Substitutions in a helical minibinder against a bacterial AsnC-type protein

A phenylalanine on a beta strand marks this site on the target, a bacterial HTH asnC-type domain-containing protein. Beside the strand lies a helical surface bearing methionine, tyrosine and leucine. No experiments were used here: all structures and effects on binding were computational predictions.

Target sequence: MSFKTHLDETDVQILHLLQNDGRITNAELAKRVGLSPPSVLQRVRALEKTGLIKGYVALLDPERLGLRITALVMISLSLHQEQPIERFRRAIQDIPEISECYHVSGDFDFLLKVAVRDMRAYELFLREKLSKIKGIGKITTNFVLATTKQTTQVPL

Starting binder sequence: SSIEAREARIRELRAELAEVYRQLDELFRQGGKEPARIRRLTRRLNERVNELQDQIRALARMQQ

Predicted complex (target, then binder):
Amino acid sequence: MSFKTHLDETDVQILHLLQNDGRITNAELAKRVGLSPPSVLQRVRALEKTGLIKGYVALLDPERLGLRITALVMISLSLHQEQPIERFRRAIQDIPEISECYHVSGDFDFLLKVAVRDMRAYELFLREKLSKIKGIGKITTNFVLATTKQTTQVPL
Amino acid sequence: SSIEAREARIRELRAELAEVYRQLDELFRQGGKEPARIRRLTRRLNERVNELQDQIRALARMQQ
Repeated sequence: MSFKTHLDETDVQILHLLQNDGRITNAELAKRVGLSPPSVLQRVRALEKTGLIKGYVALLDPERLGLRITALVMISLSLHQEQPIERFRRAIQDIPEISECYHVSGDFDFLLKVAVRDMRAYELFLREKLSKIKGIGKITTNFVLATTKQTTQVPL
Repeated sequence: SSIEAREARIRELRAELAEVYRQLDELFRQGGKEPARIRRLTRRLNERVNELQDQIRALARMQQ
């Protein structure tokens, strides 16, 4: 029993099926969970309204689109105060090369996932975008050699 | 002047960095039969990228 106040086992089954195939039809979903199509539709709409389902998107292959370089970039700020941290958070929001940014505990402050077409583009990204953010003390690049596992699934 | 010397040093470091990036591009393009060899070479070049970027950033801060 996962979430007593909001989800029952059928809702969990629906979430599992949808995160495996977001294009599954309402009819097929109903068949798999043993409900009528109207009942399943009502449940799906409820899950969407609460925000448990954040949306539906196509997943693209960056390498096939020419984004051949992925880097994991570690950022250490010079000062660990609220304003420099918030300035950094705001600055990266509009940088399209950055797909993920995590504020982390440990020896550095932020971990970025960056995708670019080639090393020239990476150098320009560092010089023209990332290094211009005030408050950065150190930048450490780790180029990704291979993606061993990547999933959008949330364990249920 | 010290400004001109600093700017010349930055240009030298960026030229070295460009060559390291060129080598990395070649290794990533060639990916293939020797993954361990490619991994070792990429690791050394990645370390060099970080070293050069650190030096460039340190010199650039003297302008700010």

The binder had 64 residues, so every residue numbered above 64 belongs to the target. Its first helix lay across target Met119, Glu123 and Phe143, while its second followed the strand from Ile139 to Phe143. A script chose the substitutions, and each design was built on and compared with the baseline, the best design up to that point.

Design 1. N50Y and R57F put aromatic rings on the second helix. Asn50 had packed against target Thr140 and Thr141 and hydrogen-bonded to the Thr141 backbone, while Arg57 had rested on Ile139. The design ranked far worse, with no reliable pose. A small amide can pair with a strand's backbone at close range, which tyrosine probably could not reproduce.

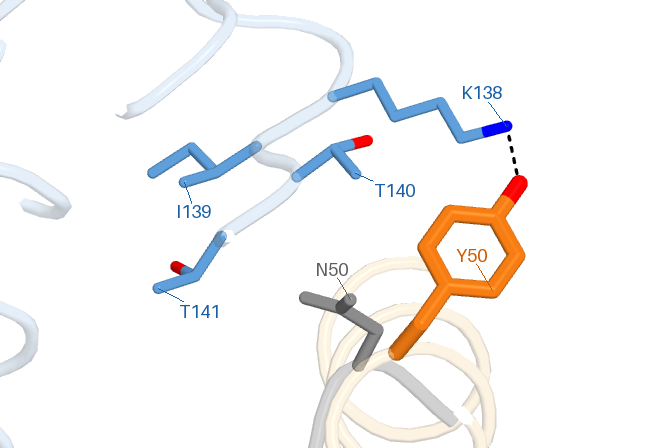
N50Y near target Ile139, Thr140 and Thr141, with the old side chain in gray, the new one in orange and target residues in blue. Throughout, dashed lines are the polar contacts of just the one model drawn; the text counts only contacts that most of the models share.

Design 2. L24F enlarged a first-helix leucine that touched target Met119 and Phe143, and N50G removed the amide bonded to Thr141. The pair ranked far worse. No dependable complex was predicted, so the cause was uncertain, although glycine both forfeits the side-chain hydrogen bond and tends to destabilize helices.

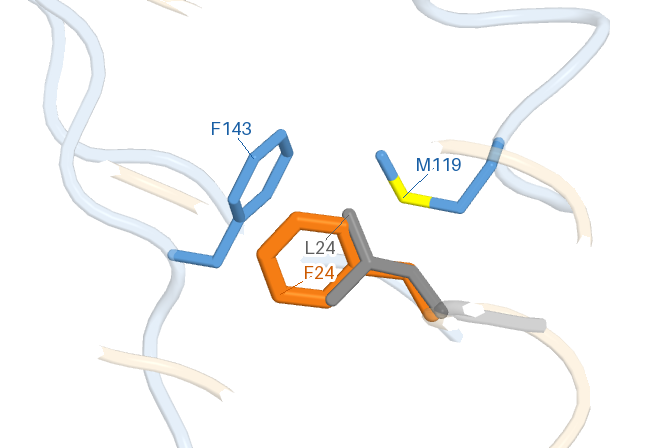
L24F beside target Met119 and Phe143.

Design 3. Q53L and R61Y altered the later turns of the second helix, where Gln53 had touched target Leu126 and Arg61 had hydrogen-bonded to the backbone of Ile136 and Gly137. This design ranked worse, and its placement was uncertain. Tyrosine may have been a poor replacement for arginine's flexible reach toward backbone carbonyls.

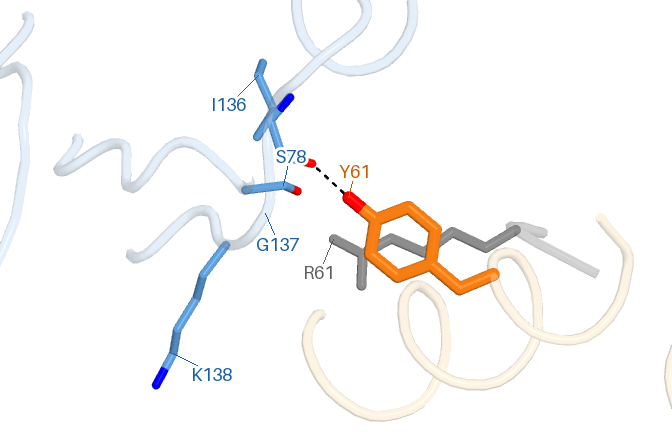
R61Y near target Ser78, Ile136, Gly137 and Lys138.

Design 4. L24F, at the contact with target Met119 and Phe143, was combined with D54N, which neutralized an aspartate that only grazed Lys138 and Ile139. The result ranked worse. Phe24 kept the leucine's partners and Asn54 bonded to the Ile139 backbone, but binder Asn46 stopped packing on Phe143. The larger ring may have disturbed the fit around that residue.

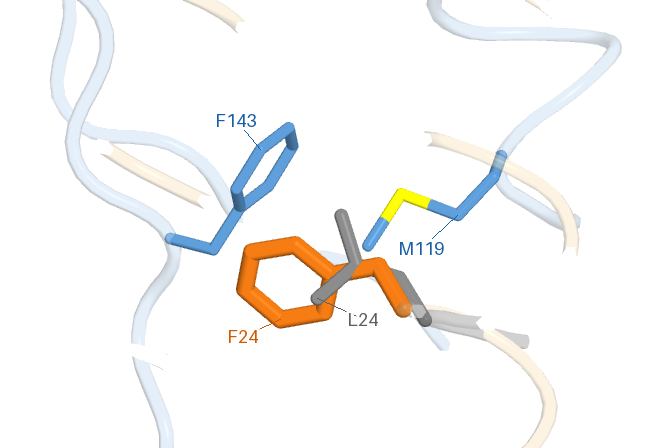
L24F with target Met119 and Phe143.

Design 5. N50R lengthened the residue bonded to the target's Thr141 backbone, and R61L replaced the arginine bonded to Ile136 and Gly137. The design ranked far below the baseline and yielded no trustworthy pose. Arginine was perhaps too long for position 50, and leucine's side chain could offer no hydrogen bond at 61.

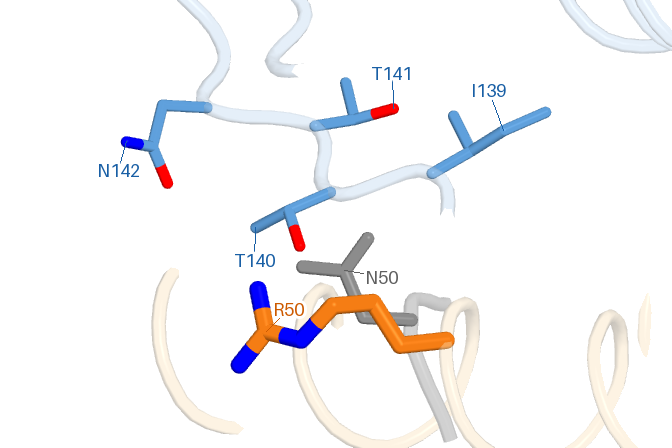
N50R beside target Ile139 to Asn142.

Design 6. F28V shrank a first-helix ring that covered target Ile69, Met119, Phe143 and Leu145, while R39M replaced a second-helix arginine lying on Leu145. Together they ranked worse. Val28 only brushed Leu145, and Met39 had no persistent partner. Binder Asp25 traded its Met119 contacts for a salt bridge with Arg68, and Tyr21 also rearranged its contacts. Valine was probably too short to cover the hydrophobic patch.

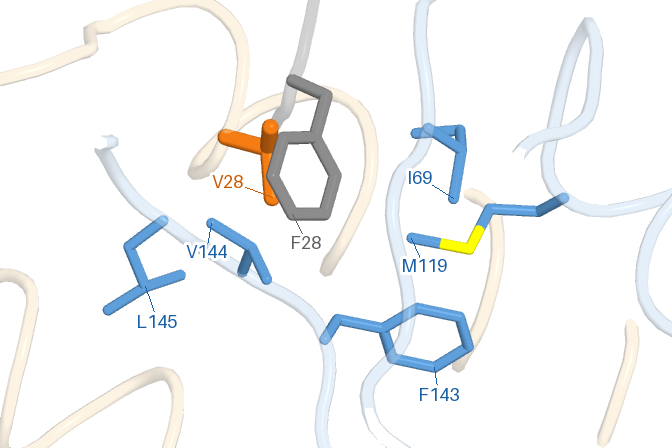
F28V near target Ile69, Met119, Phe143 and Leu145.

Design 7. N46M accompanied R61L. On the second helix, Asn46 had packed on target Phe143 and hydrogen-bonded to the backbone of Thr141 and Phe143, while Arg61 had bonded to Ile136 and Gly137. The design ranked worse. Met46 packed on Asn142 and Phe143 without those bonds, and Leu61 made no lasting contact. Nonpolar packing apparently did not compensate for the lost backbone pairing.

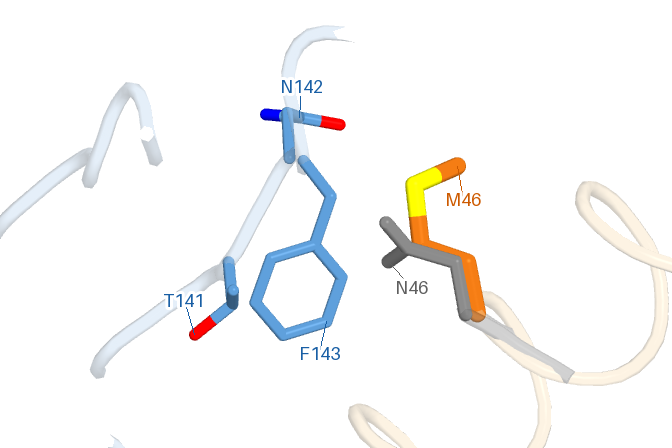
N46M beside target Thr141, Asn142 and Phe143.

Design 8. R14K and L17H changed the first helix, where Arg14 had packed against target Arg127 despite their like charges and Leu17 had skimmed Glu123. This combination ranked worse. Neither new residue held a contact, and binder Arg57 lost Ile139. Arginines can stack their flat charged groups, so lysine may have removed a useful interaction.

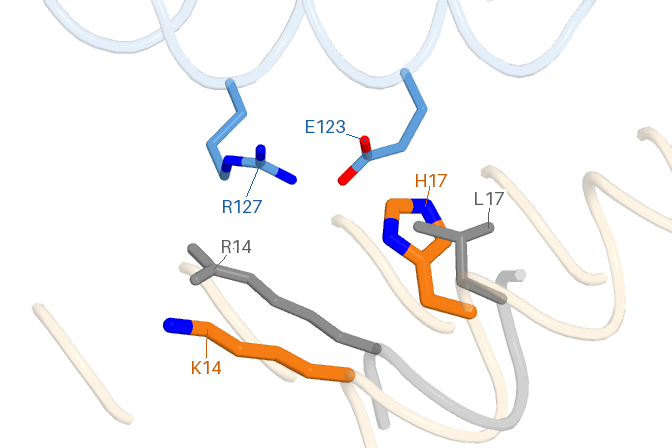
R14K and L17H near target Glu123 and Arg127.

Design 9. N46P replaced the amide bonded to target Thr141 and Phe143, and R57A truncated the side chain resting on Ile139. The design ranked worse, without a credible pose. Proline cannot make the amide's hydrogen bonds and interrupts helical ones, so it plausibly distorted the second helix.

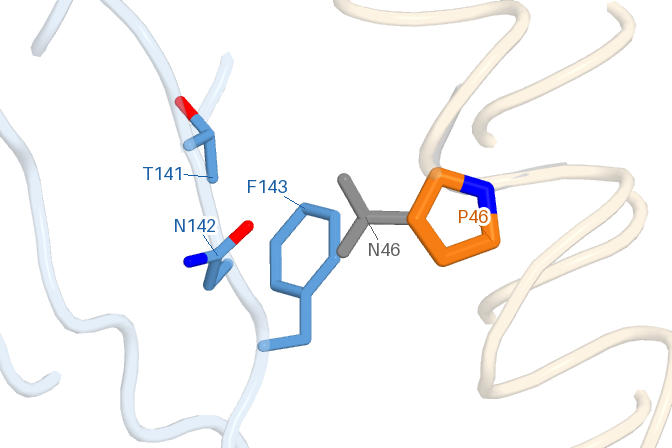
N46P beside target Thr141, Asn142 and Phe143.

Design 10. N46W and R61Y placed aromatics at positions that had bonded to the target backbone, at Thr141 and Phe143 and at Ile136 and Gly137 respectively. The design ranked far worse, and no pose was well supported. Tryptophan was probably too bulky for the close approach of helix to strand.

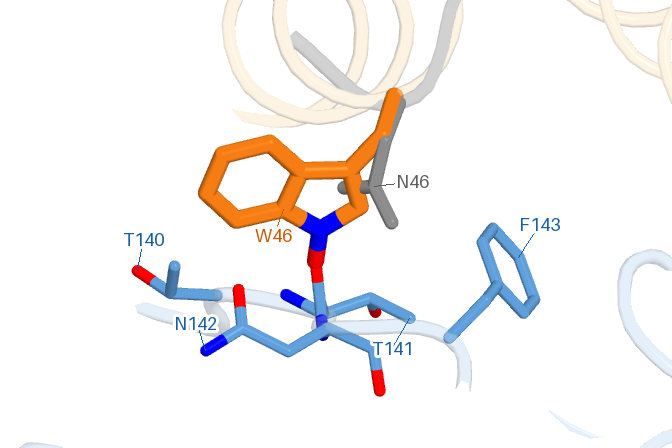
N46W near target Thr140 to Phe143.

Design 11. L24R and F28M changed neighboring turns of the first helix. Both old residues had touched target Met119 and Phe143, with Phe28 also reaching Ile69 and Leu145. A far worse ranking followed, with no convincing pose. Burying a charge against this nonpolar surface was likely costly, and the loss of the ring may have added to it.

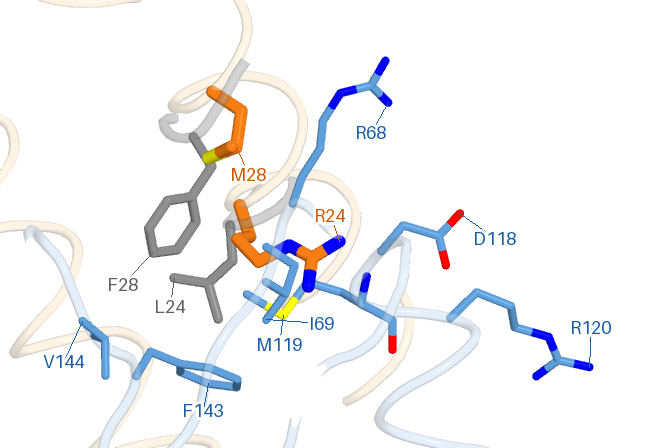
F28M and L24R, with the variant laid onto the earlier design's pose, near target Ile69, Met119 and Phe143.

Design 12. N50Q extended the amide facing target Thr141 by one methylene, and R57W put an indole at the Ile139 contact. The pair ranked far worse and could not be placed reliably. Position 50 may have required asparagine's exact length, though the bulky tryptophan could also have been responsible.

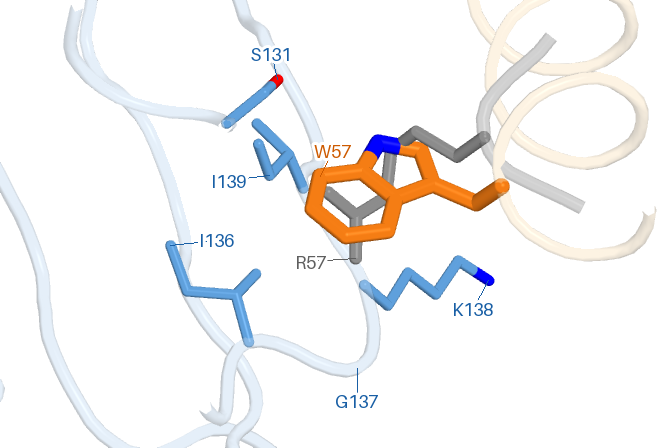
R57W near target Ser131 and Ile136 to Ile139.

Design 13. Y21F removed the hydroxyl from a first-helix ring touching target Met119, Tyr122 and Glu123, while R57M replaced the arginine on Ile139. The design ranked far better and became the baseline, with both substitutions carried forward. Phe21 kept the old contacts and added Leu126 and Phe143, and Met57 packed on Ile136 as well as Ile139. Binder Gln53 gained a hydrogen bond to Ser131, and Asp54 a salt bridge with Lys138. Removing polar groups from hydrophobic surroundings probably allowed closer seating, although neither substitution was tested alone.

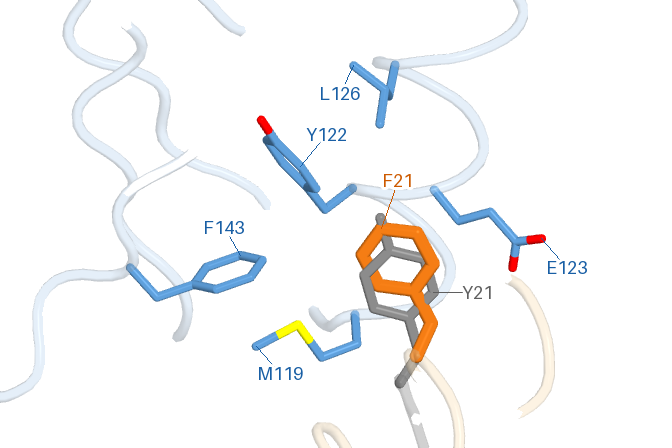
Y21F among target Met119, Tyr122, Glu123, Leu126 and Phe143.

Design 14. A18T enlarged a first-helix alanine in marginal contact with target Glu123, and Q53R replaced the glutamine that touched Leu126 and bonded to Ser131. Against the new baseline, this ranked far worse. Thr18 packed on and hydrogen-bonded to Glu123, but binder Arg14 lost its packing on Arg127. Arg53 kept Leu126 without the Ser131 bond, suggesting that a long, charged side chain fitted poorly there.

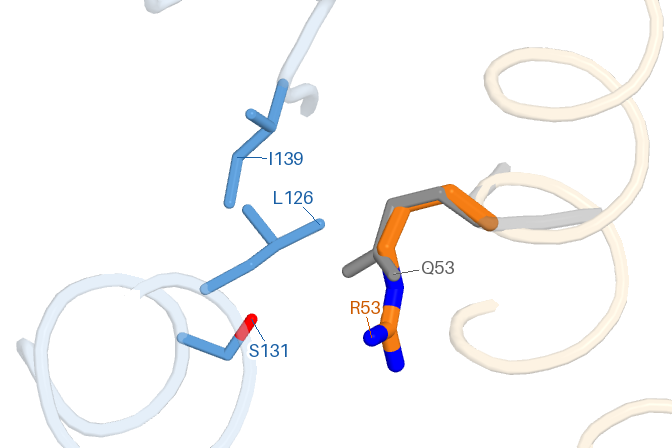
Q53R near target Leu126, Ser131 and Ile139.

Design 15. N50G removed the side chain contacting target Thr140 and Thr141, and R61I replaced the arginine then bonded to the Ile136 backbone. The design ranked far worse. Gly50 made no stable contact, Ile61 scarcely reached Ile136, and binder Asn46 lost its bond to the Phe143 backbone. The two asparagines may therefore have supported each other along the strand.

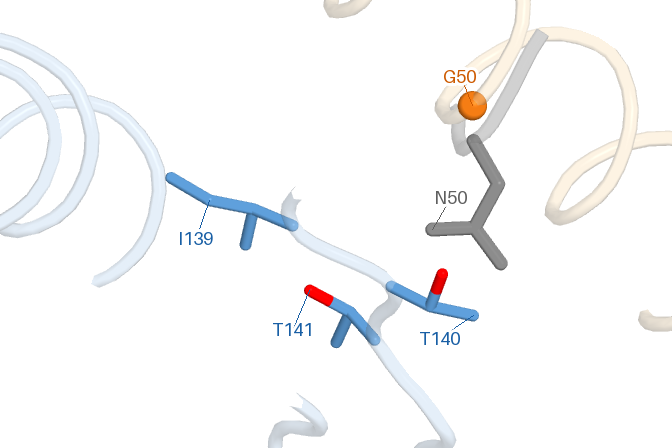
N50G beside target Ile139, Thr140 and Thr141.

Design 16. L24F, facing target Met119 and Phe143, was paired with D54A, which removed the carboxylate bridged to Lys138. The result ranked worse. Phe24 gained no partners, Ala54 lost contact, and binder Arg39 left Leu145. Asn46 stopped packing on Phe143, as in design 4, again suggesting crowding by the ring, here alongside a lost salt bridge.

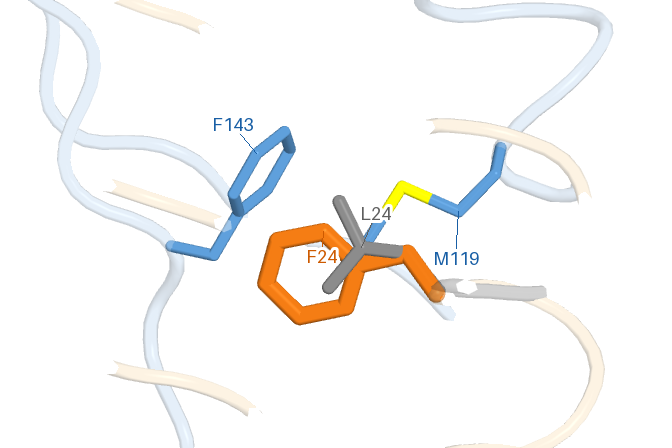
L24F against target Met119 and Phe143.

Design 17. F21M replaced the ring spanning target Met119, Tyr122, Glu123, Leu126 and Phe143, while N46D charged the residue bonded to the Thr141 and Phe143 backbone. The design ranked worse. The binder shifted, with Met21 retaining only Met119 and Glu123, and Asp46 bonding to Thr141 but no longer to Phe143. Methionine probably filled the site less well, and aspartate lacks the amide's ability to donate a hydrogen bond.

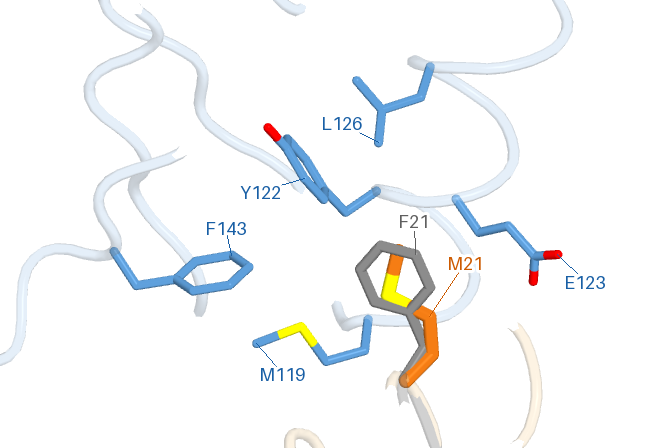
F21M among target Met119, Tyr122, Glu123, Leu126 and Phe143.

Design 18. A18S added a hydroxyl where alanine had grazed target Glu123, and T42V removed one from the second-helix threonine packed on Leu145. This design ranked better, and both substitutions entered the baseline. Ser18 hydrogen-bonded to Glu123, while Val42 kept the Leu145 contact. Each plausibly matched its partner's polarity better, though their contributions were not separated. Thr18 had also bonded to Glu123 in design 14, so that bond alone did not ensure improvement.

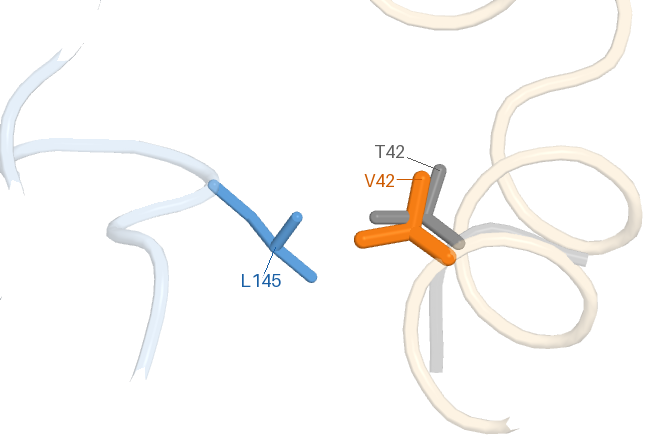
T42V beside target Leu145.

Design 19. F21D put a carboxylate in place of the ring on target Met119, Tyr122, Glu123 and Leu126, and D54E lengthened the residue bridged to Lys138. The pair ranked far worse. The binder moved, bringing Asp21 into a salt bridge with Arg68 but close to the like-charged Asp118. Glu54 held no contact, Ser18 lost Glu123, and Phe28 lost Met119. The hydrophobic site probably could not accommodate the charge.

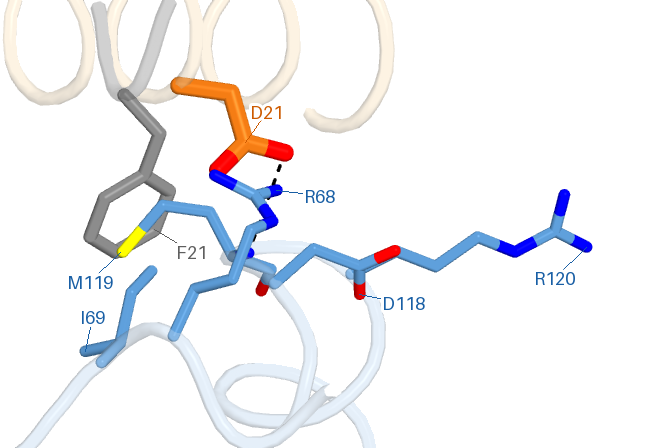
F21D, with the old binder laid onto the new pose, near target Arg68, Asp118 and Met119.

The best overall was design 18, which carried A18S, Y21F, T42V and R57M. It ranked far better than the start, and its interface was predicted with confidence.

Final binder sequence: SSIEAREARIRELRAELSEVFRQLDELFRQGGKEPARIRRLVRRLNERVNELQDQIMALARMQQ

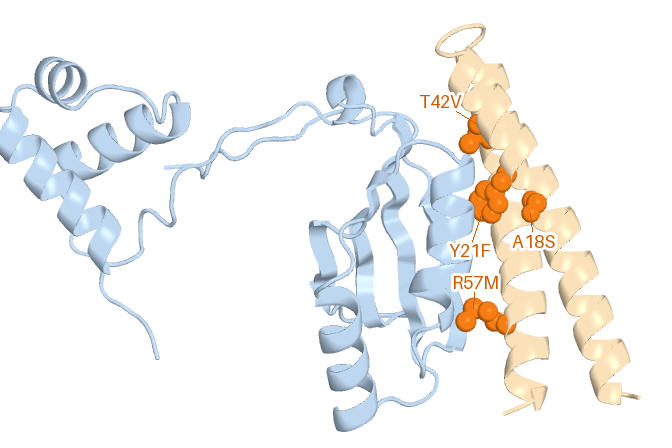
The final complex, with the target in pale blue, the binder in pale orange and side chains that differ from the start as orange spheres.

The predictions favored a nonpolar face on the binder's first helix: Phe21 against target Met119, Tyr122 and Leu126, the smaller Leu24 against Met119 and Phe143, and Phe28 over Ile69 and Met119. On the second helix they favored short, neutral amides, Asn46 and Asn50, paired with the strand's backbone, flanked by nonpolar Val42 on Leu145 and Met57 on Ile136 and Ile139.

Around this core, the favored design offered Ser18 to target Glu123, Gln53 to Ser131, Asp54 to Lys138 and Arg61 to the Gly137 backbone, with Arg14 resting on Arg127. The predictions argued against charge at 21 or 24, an aromatic ring at 24, a small residue at 28, and every tested replacement of Asn46, Asn50 or Arg61. Because substitutions always came in pairs, these preferences remained inferences, best supported where several designs agreed.